Substitutions in a minibinder designed against Marichromatium PilT

A loop tyrosine with aspartates close by was the most distinctive residue of the modelled binding site on the twitching motility protein PilT from Marichromatium. All structures and outcomes were computed, and none was confirmed by experiment.

Target sequence: MSDTPKALFDVTVLTAAMTTESAGNDPARAAFTLVTDGRVRGYVCASAIDALHDFLARSQGQRQARGALDRLRTLFEIAPVDAGIVDAAIGLGWDYFDDALTHECARAQGLDYLITVNPEDFPGSALKVQPPEAFVRELHG

Starting minibinder, 79 residues: SEELREILEKEAEILAREDTPAAFFRHKFLRDLLAVAPDNPDYVRRALEILRSGLPDEEKAERMKQLVKEAFAYYAAQV

A model of the two together, with the target as the first chain:
Amino acid sequence: MSDTPKALFDVTVLTAAMTTESAGNDPARAAFTLVTDGRVRGYVCASAIDALHDFLARSQGQRQARGALDRLRTLFEIAPVDAGIVDAAIGLGWDYFDDALTHECARAQGLDYLITVNPEDFPGSALKVQPPEAFVRELHG
Amino acid sequence: SEELREILEKEAEILAREDTPAAFFRHKFLRDLLAVAPDNPDYVRRALEILRSGLPDEEKAERMKQLVKEAFAYYAAQV
């Protein structure tokens, strides 16, 4: 039974992977490629989309930002946010709420991994919280 | 303190024009900090120290995030 790993990519990894200056040896881009190649099922938390659009619009302009998000949606599934997920995130009591919400999105979706450049900001997680370089090393070989 | 805040706002403008992920997150965390602690001279000074340090840009973003977390915890305790 082949189980394609399911991974949430947080905004730190997606911005690093989607910048025009990331020419190909960035670990975030390598992790993104695992999704493109179908070796990982990629997810993004619904709450991260606004920040991601803001980054893309700032760096590439409004038209390119919409196109990049459209392409992202052909590759990544959205982890939804509802009241239950918000309540669970509040219950974590973490000092940075965006991270709590991201975590609870991934947990509620039953994902295997949470990929972030700041794994230390997700303490005590039952998920495999990894930076992109460690994730690529583990999955790609 | 007002002078430091004006300097910090100028740094924010510079960050807003850079299109790297590290600049985006430094700018985001700076805005988060100013939203929770707009007139706190200690947090303003510490933010400027981070931004003007010789640390790599990614490390500056990380340090800015930790400062934001500290400020959120502090003001949450001010019930």

The binder met this tyrosine, target Y96, with helices 2 and 4. Each variant carried one mutation and was compared with the baseline, the best design up to that point.

K28Y replaced a lysine in binder helix 2 that hydrogen-bonded to target Y96 and formed a salt bridge with target D98. With this mutation, the modelled complex seemed far more loosely bound, and the baseline was kept. No reliable binding geometry emerged. A neutral, bulky ring probably could not stand in for the charge paired with D98.

L4I altered a leucine in binder helix 1 that had no consistent contact with the target. The change was predicted to hurt greatly and was dropped. The binder's placement became uncertain, a result the contacts did not explain.

A16D put a carboxylate in binder helix 1, where alanine had grazed target R58. The prediction was a loss in affinity, and alanine was retained. No dependable pose was found, so the nearby positive charge apparently did not make an acid suitable here.

D19G removed a binder loop aspartate that rested against target S59, close to the like-charged target E21. Compared with the baseline, it produced tighter predicted binding and was carried forward. The glycine lightly contacted target T19, F55 and S59. Binder L15 now packed against target R58 while binder F24 ceased to, and binder R31 gained a salt bridge with target D54. Relief of charge repulsion was a likely cause, perhaps aided by glycine's backbone freedom.

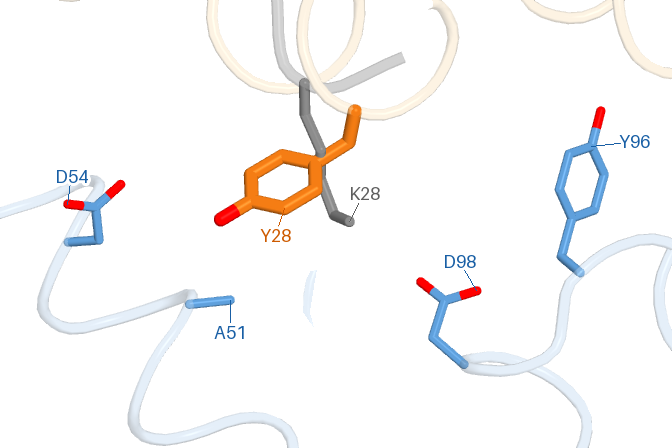
K28Y beside target A51, D54, Y96 and D98, with the old side chain in gray, the new one in orange and target residues in blue. In every panel, a dashed line is a polar contact in that particular model; the text goes by what most predictions agree on, which may be fewer bonds.



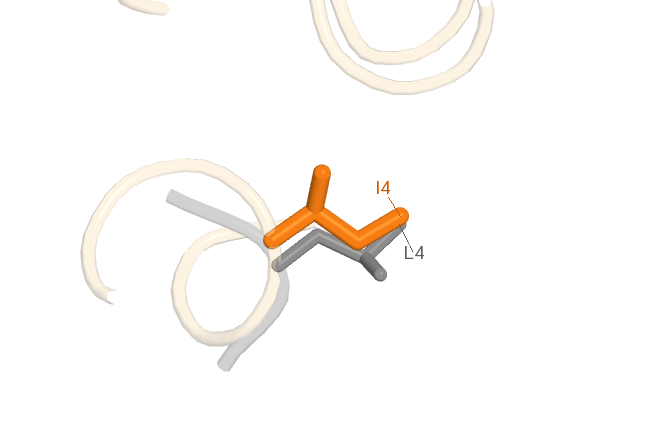
L4I laid onto the earlier design's pose, with no target residue near enough to draw.



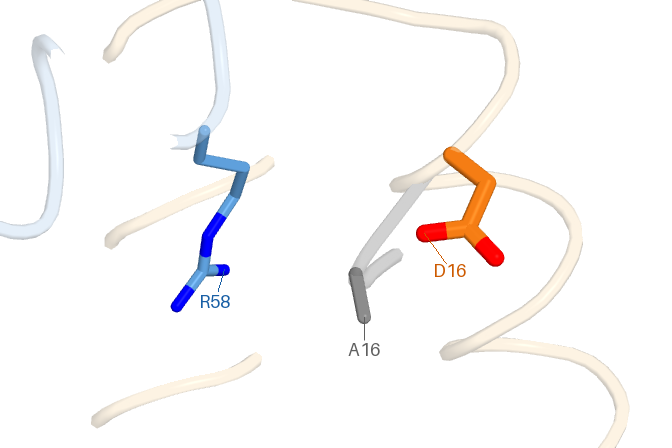
A16D laid onto the earlier design's pose, beside target R58.



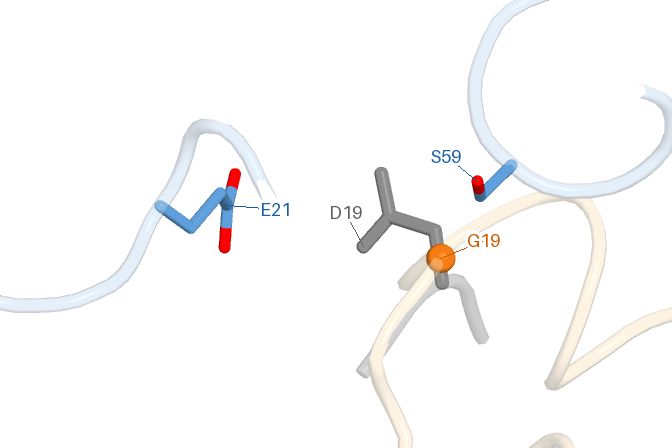
D19G with target E21 and S59.

F72R exchanged a ring in binder helix 4, which lay against target Y96, for a charged side chain. When it was introduced, predicted binding declined sharply, and it was set aside. The binder could not be placed with confidence, plausibly because arginine was a poor substitute for aromatic packing against the tyrosine.

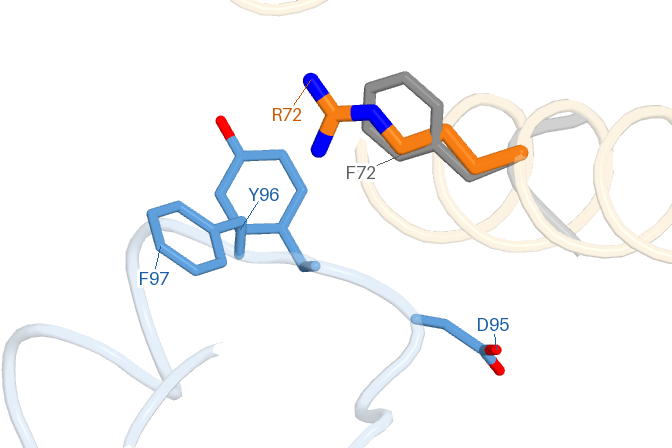
F72R laid onto the earlier design's pose, with target D95, Y96 and F97.

F24M replaced a phenylalanine in binder helix 2 that packed against target D54 and F55. This variant was predicted to engage the target much less tightly than the baseline and was discarded. Its pose was unresolved. Methionine is also hydrophobic, so the site seemed to need the flat, rigid shape of the ring.

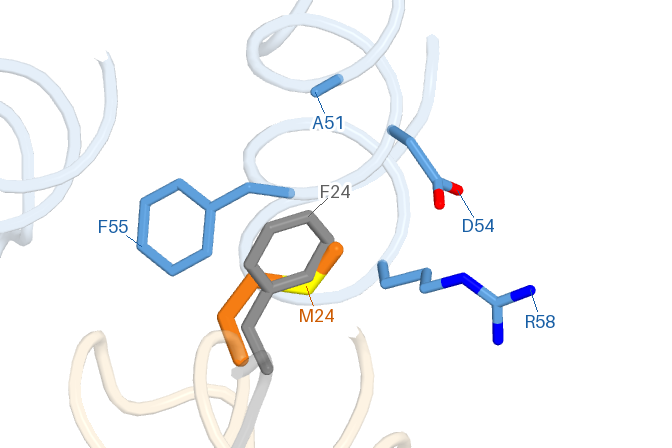
F24M laid onto the earlier design's pose, with target A51, D54, F55 and R58.

H27Q changed a histidine in binder helix 2 that only brushed target R58 in the baseline. With glutamine, the computed complex seemed far more loosely bound, so histidine stayed. No trustworthy arrangement was obtained. The ring may have mattered, but its light contact did not account for so large a loss.

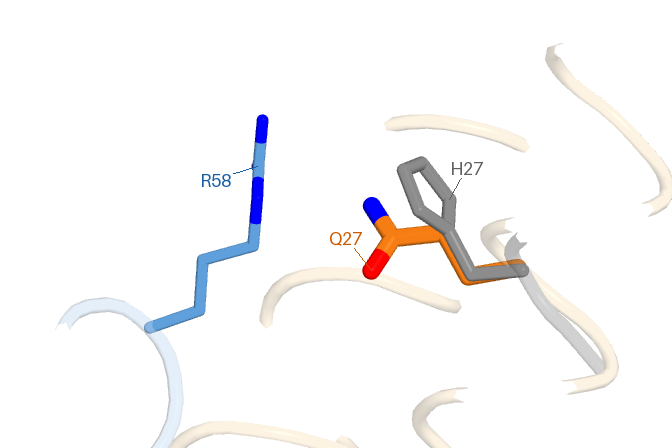
H27Q with target R58.

A73R lengthened a residue in binder helix 4 that had marginal contact with target D95. The change seemed to do essentially nothing to predicted binding and was not adopted. The arginine packed against D95 and formed a salt bridge with it, while binder K65 gained packing against target D121. The costs of desolvating and ordering a long side chain may have cancelled the benefit of the new ion pair.

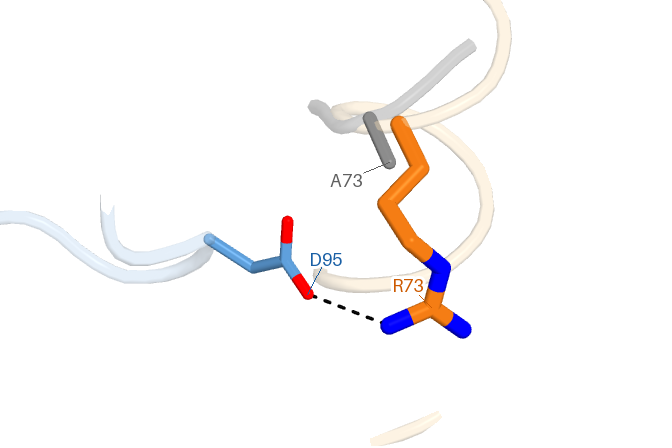
A73R with target D95.

F29L substituted an aliphatic side chain for a ring in binder helix 2 that pressed against target Y96. The computed result was a large loss in affinity, and the baseline stood. The variant had no well-defined pose, suggesting that hydrophobicity alone could not replace the broad contact between the two rings.

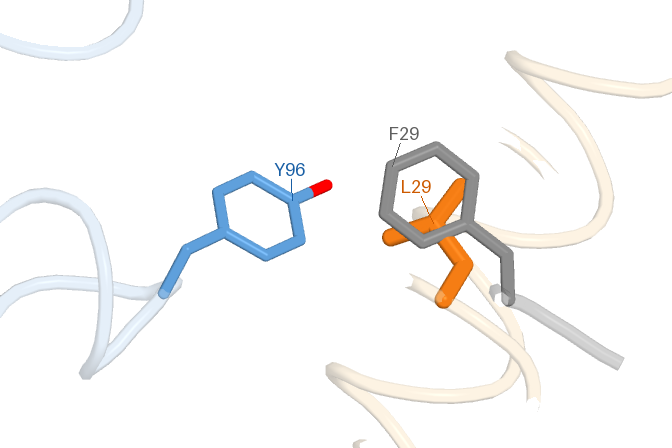
F29L with target Y96.

E62K reversed the charge of a glutamate in binder helix 4 that skimmed target N118. Relative to the baseline, it produced tighter modelled binding and was kept alongside D19G. The lysine formed a salt bridge with target E120. Target D121 gained packing from binder K65 and a hydrogen bond from binder Q66, although binder R31 lost its salt bridge with target D54. A positive charge probably complemented this acidic patch and helped seat the helix.

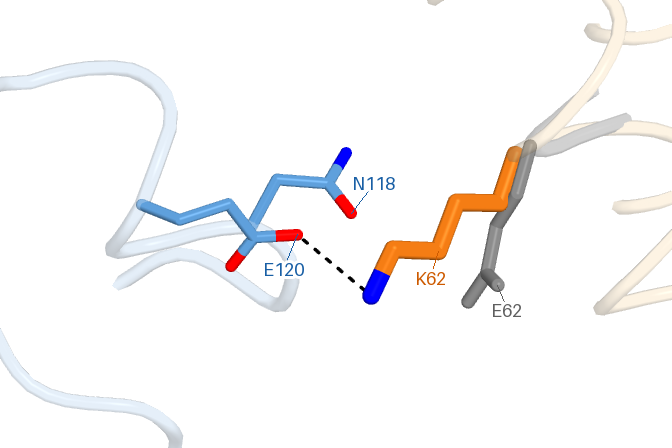
E62K with target N118 and E120.

A73K placed lysine at the binder alanine that lay just within reach of target D95. On its introduction, predicted binding held steady, and the baseline was unchanged. The lysine packed against D95 without a salt bridge. As with arginine, added contact here appeared to count for little.

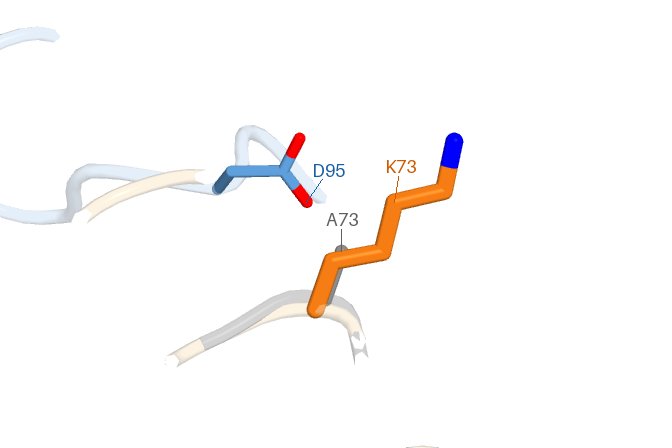
A73K with target D95.

K65Y replaced a lysine in binder helix 4 that packed against target Y96 and D121 and formed salt bridges with target D99 and D121. The binder bearing it was expected to engage the target far less tightly and was not retained. Its position was poorly determined, probably because tyrosine could not balance the neighbouring carboxylates.

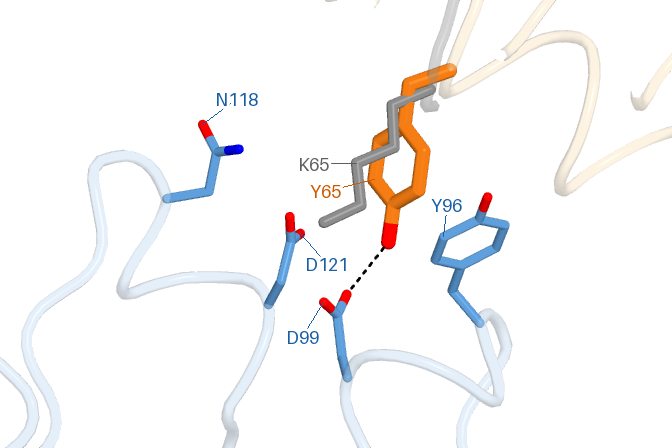
K65Y with target Y96, D99, N118 and D121.

K69R conserved the charge of a lysine in binder helix 4 that lay along target D95 and Y96 and paired with target D121. With arginine, the modelled complex seemed more loosely bound, and lysine was kept. The same packing and salt bridge persisted, so the contacts offered no explanation.

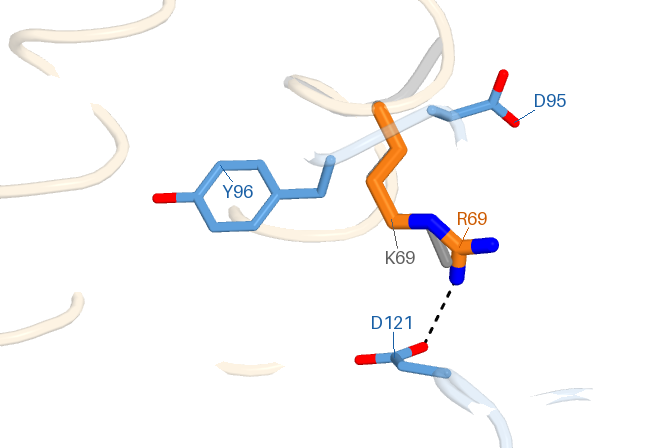
K69R with target D95, Y96 and D121.

F25Y added a hydroxyl to a ring in binder helix 2 that sat against target V11, T12 and T15. The change was predicted to hurt and was rejected. Tyrosine kept the contacts with both threonines but lost that with V11. The polar tip may have been poorly accommodated beside the valine.

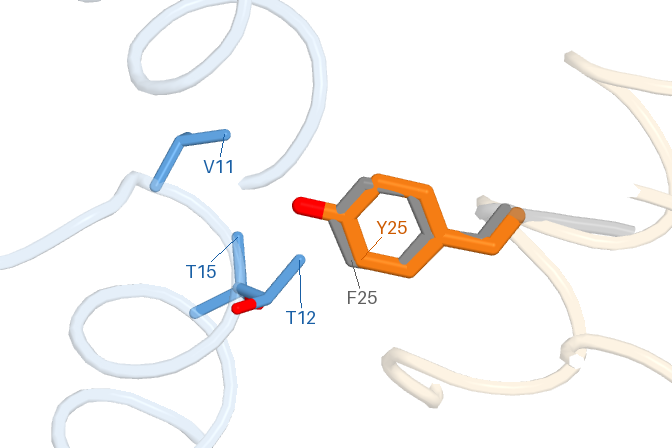
F25Y with target V11, T12 and T15.

K69S shortened the binder lysine that contacted target D95, Y96 and D121. The prediction pointed to a large loss in affinity, and the baseline remained. Serine touched only D95, and the hydrogen bonds from binder K28 to target Y96 and from binder Q66 to target D121 also disappeared. Together with K69R, this suggested that the position depended on lysine's shape as well as its reach and charge.

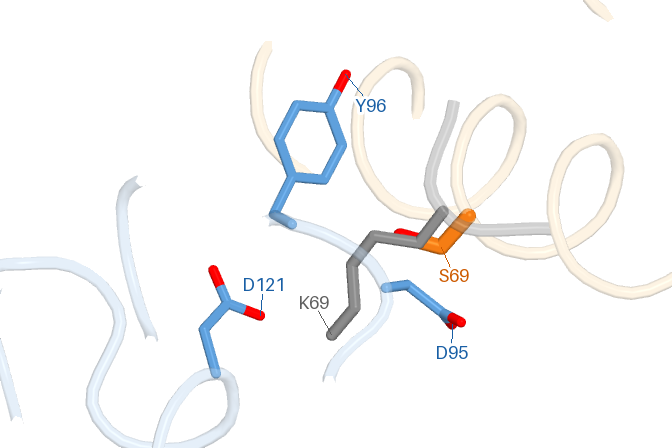
K69S with target D95, Y96 and D121.

F29G removed the binder side chain altogether at a helix 2 contact with target Y96. Compared with the baseline, it produced far looser predicted binding and was dropped. Glycine made no persistent contact with the target. As with leucine, loss of the ring was the likely cause, and glycine may also have weakened the helix.

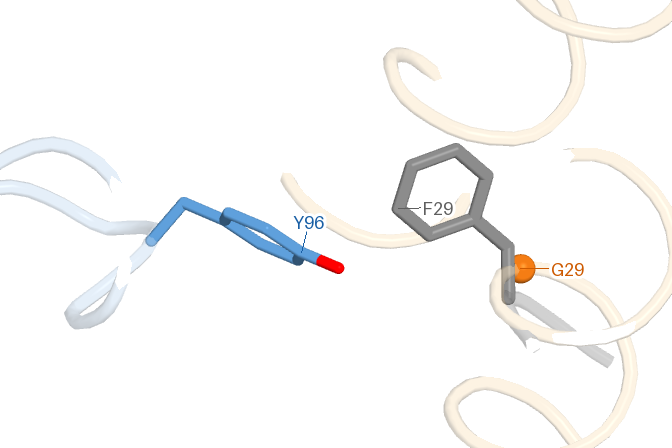
F29G with target Y96.

V44L enlarged a valine in binder helix 3 that had no regular contact with the target. When it was introduced, predicted binding improved, and the variant became the baseline. Leucine likewise stayed out of the interface, but the backbone of binder G19 gained a hydrogen bond to target S59, and binder H27 gained one to target R58. Binder L15 no longer packed against R58, and binder R31 no longer lay close to that like charge. The effect was presumably indirect, perhaps arising from better internal packing or leucine's greater helix propensity.

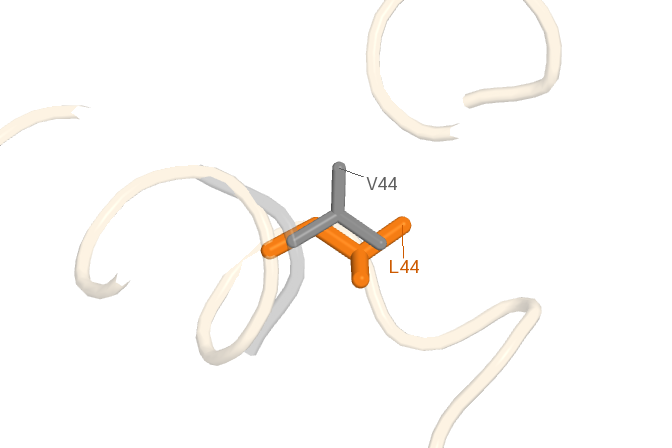
V44L, with no target residue near enough to draw.

The best design combined D19G, V44L and E62K. It was predicted to bind far better than the starting design, and its interface was modelled with confidence.

Final sequence: SEELREILEKEAEILAREGTPAAFFRHKFLRDLLAVAPDNPDYLRRALEILRSGLPDEEKAKRMKQLVKEAFAYYAAQV

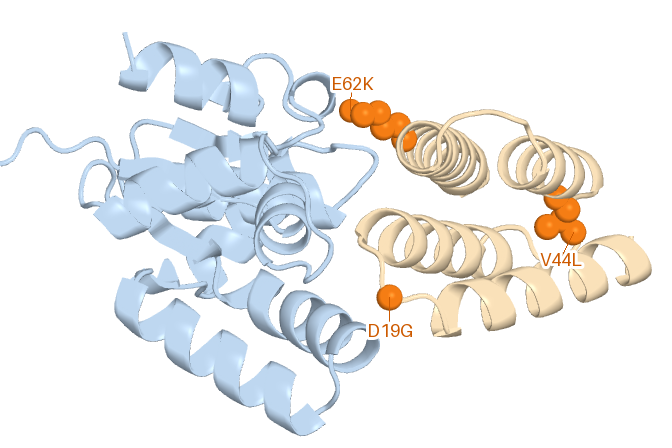
The final complex, with the target in pale blue, the binder in pale orange and side chains that differ from the start as orange spheres.

Overall, the predictions favored a binder that surrounded target Y96, with rings at binder F29 and F72, packing from binder K65, V68 and K69, and hydrogen bonds from binder K28 and D32. The nearby acids were best met by lysines: binder K28 for target D98, binder K62 for target E120, binder K65 for target D99 and D121, and binder K69 for target D121. On the target's helices, phenylalanine was preferred at binder position 24, against target A51, D54, F55 and R58, and at binder position 25, against target V11, T12 and T15. Binder P21, which was never varied, packed alongside. Elsewhere in the binder, the favored residues were glycine at 19, histidine at 27 and, away from the interface, leucine at 4 and 44.

The predictions disfavored acidic side chains near target E21 or E120, aspartate at binder position 16, and replacement of the interface rings or of binder K28, K65 or K69. Even the conservative mutations F25Y and K69R lowered predicted affinity, and extra positive charge at binder position 73 brought no computed benefit.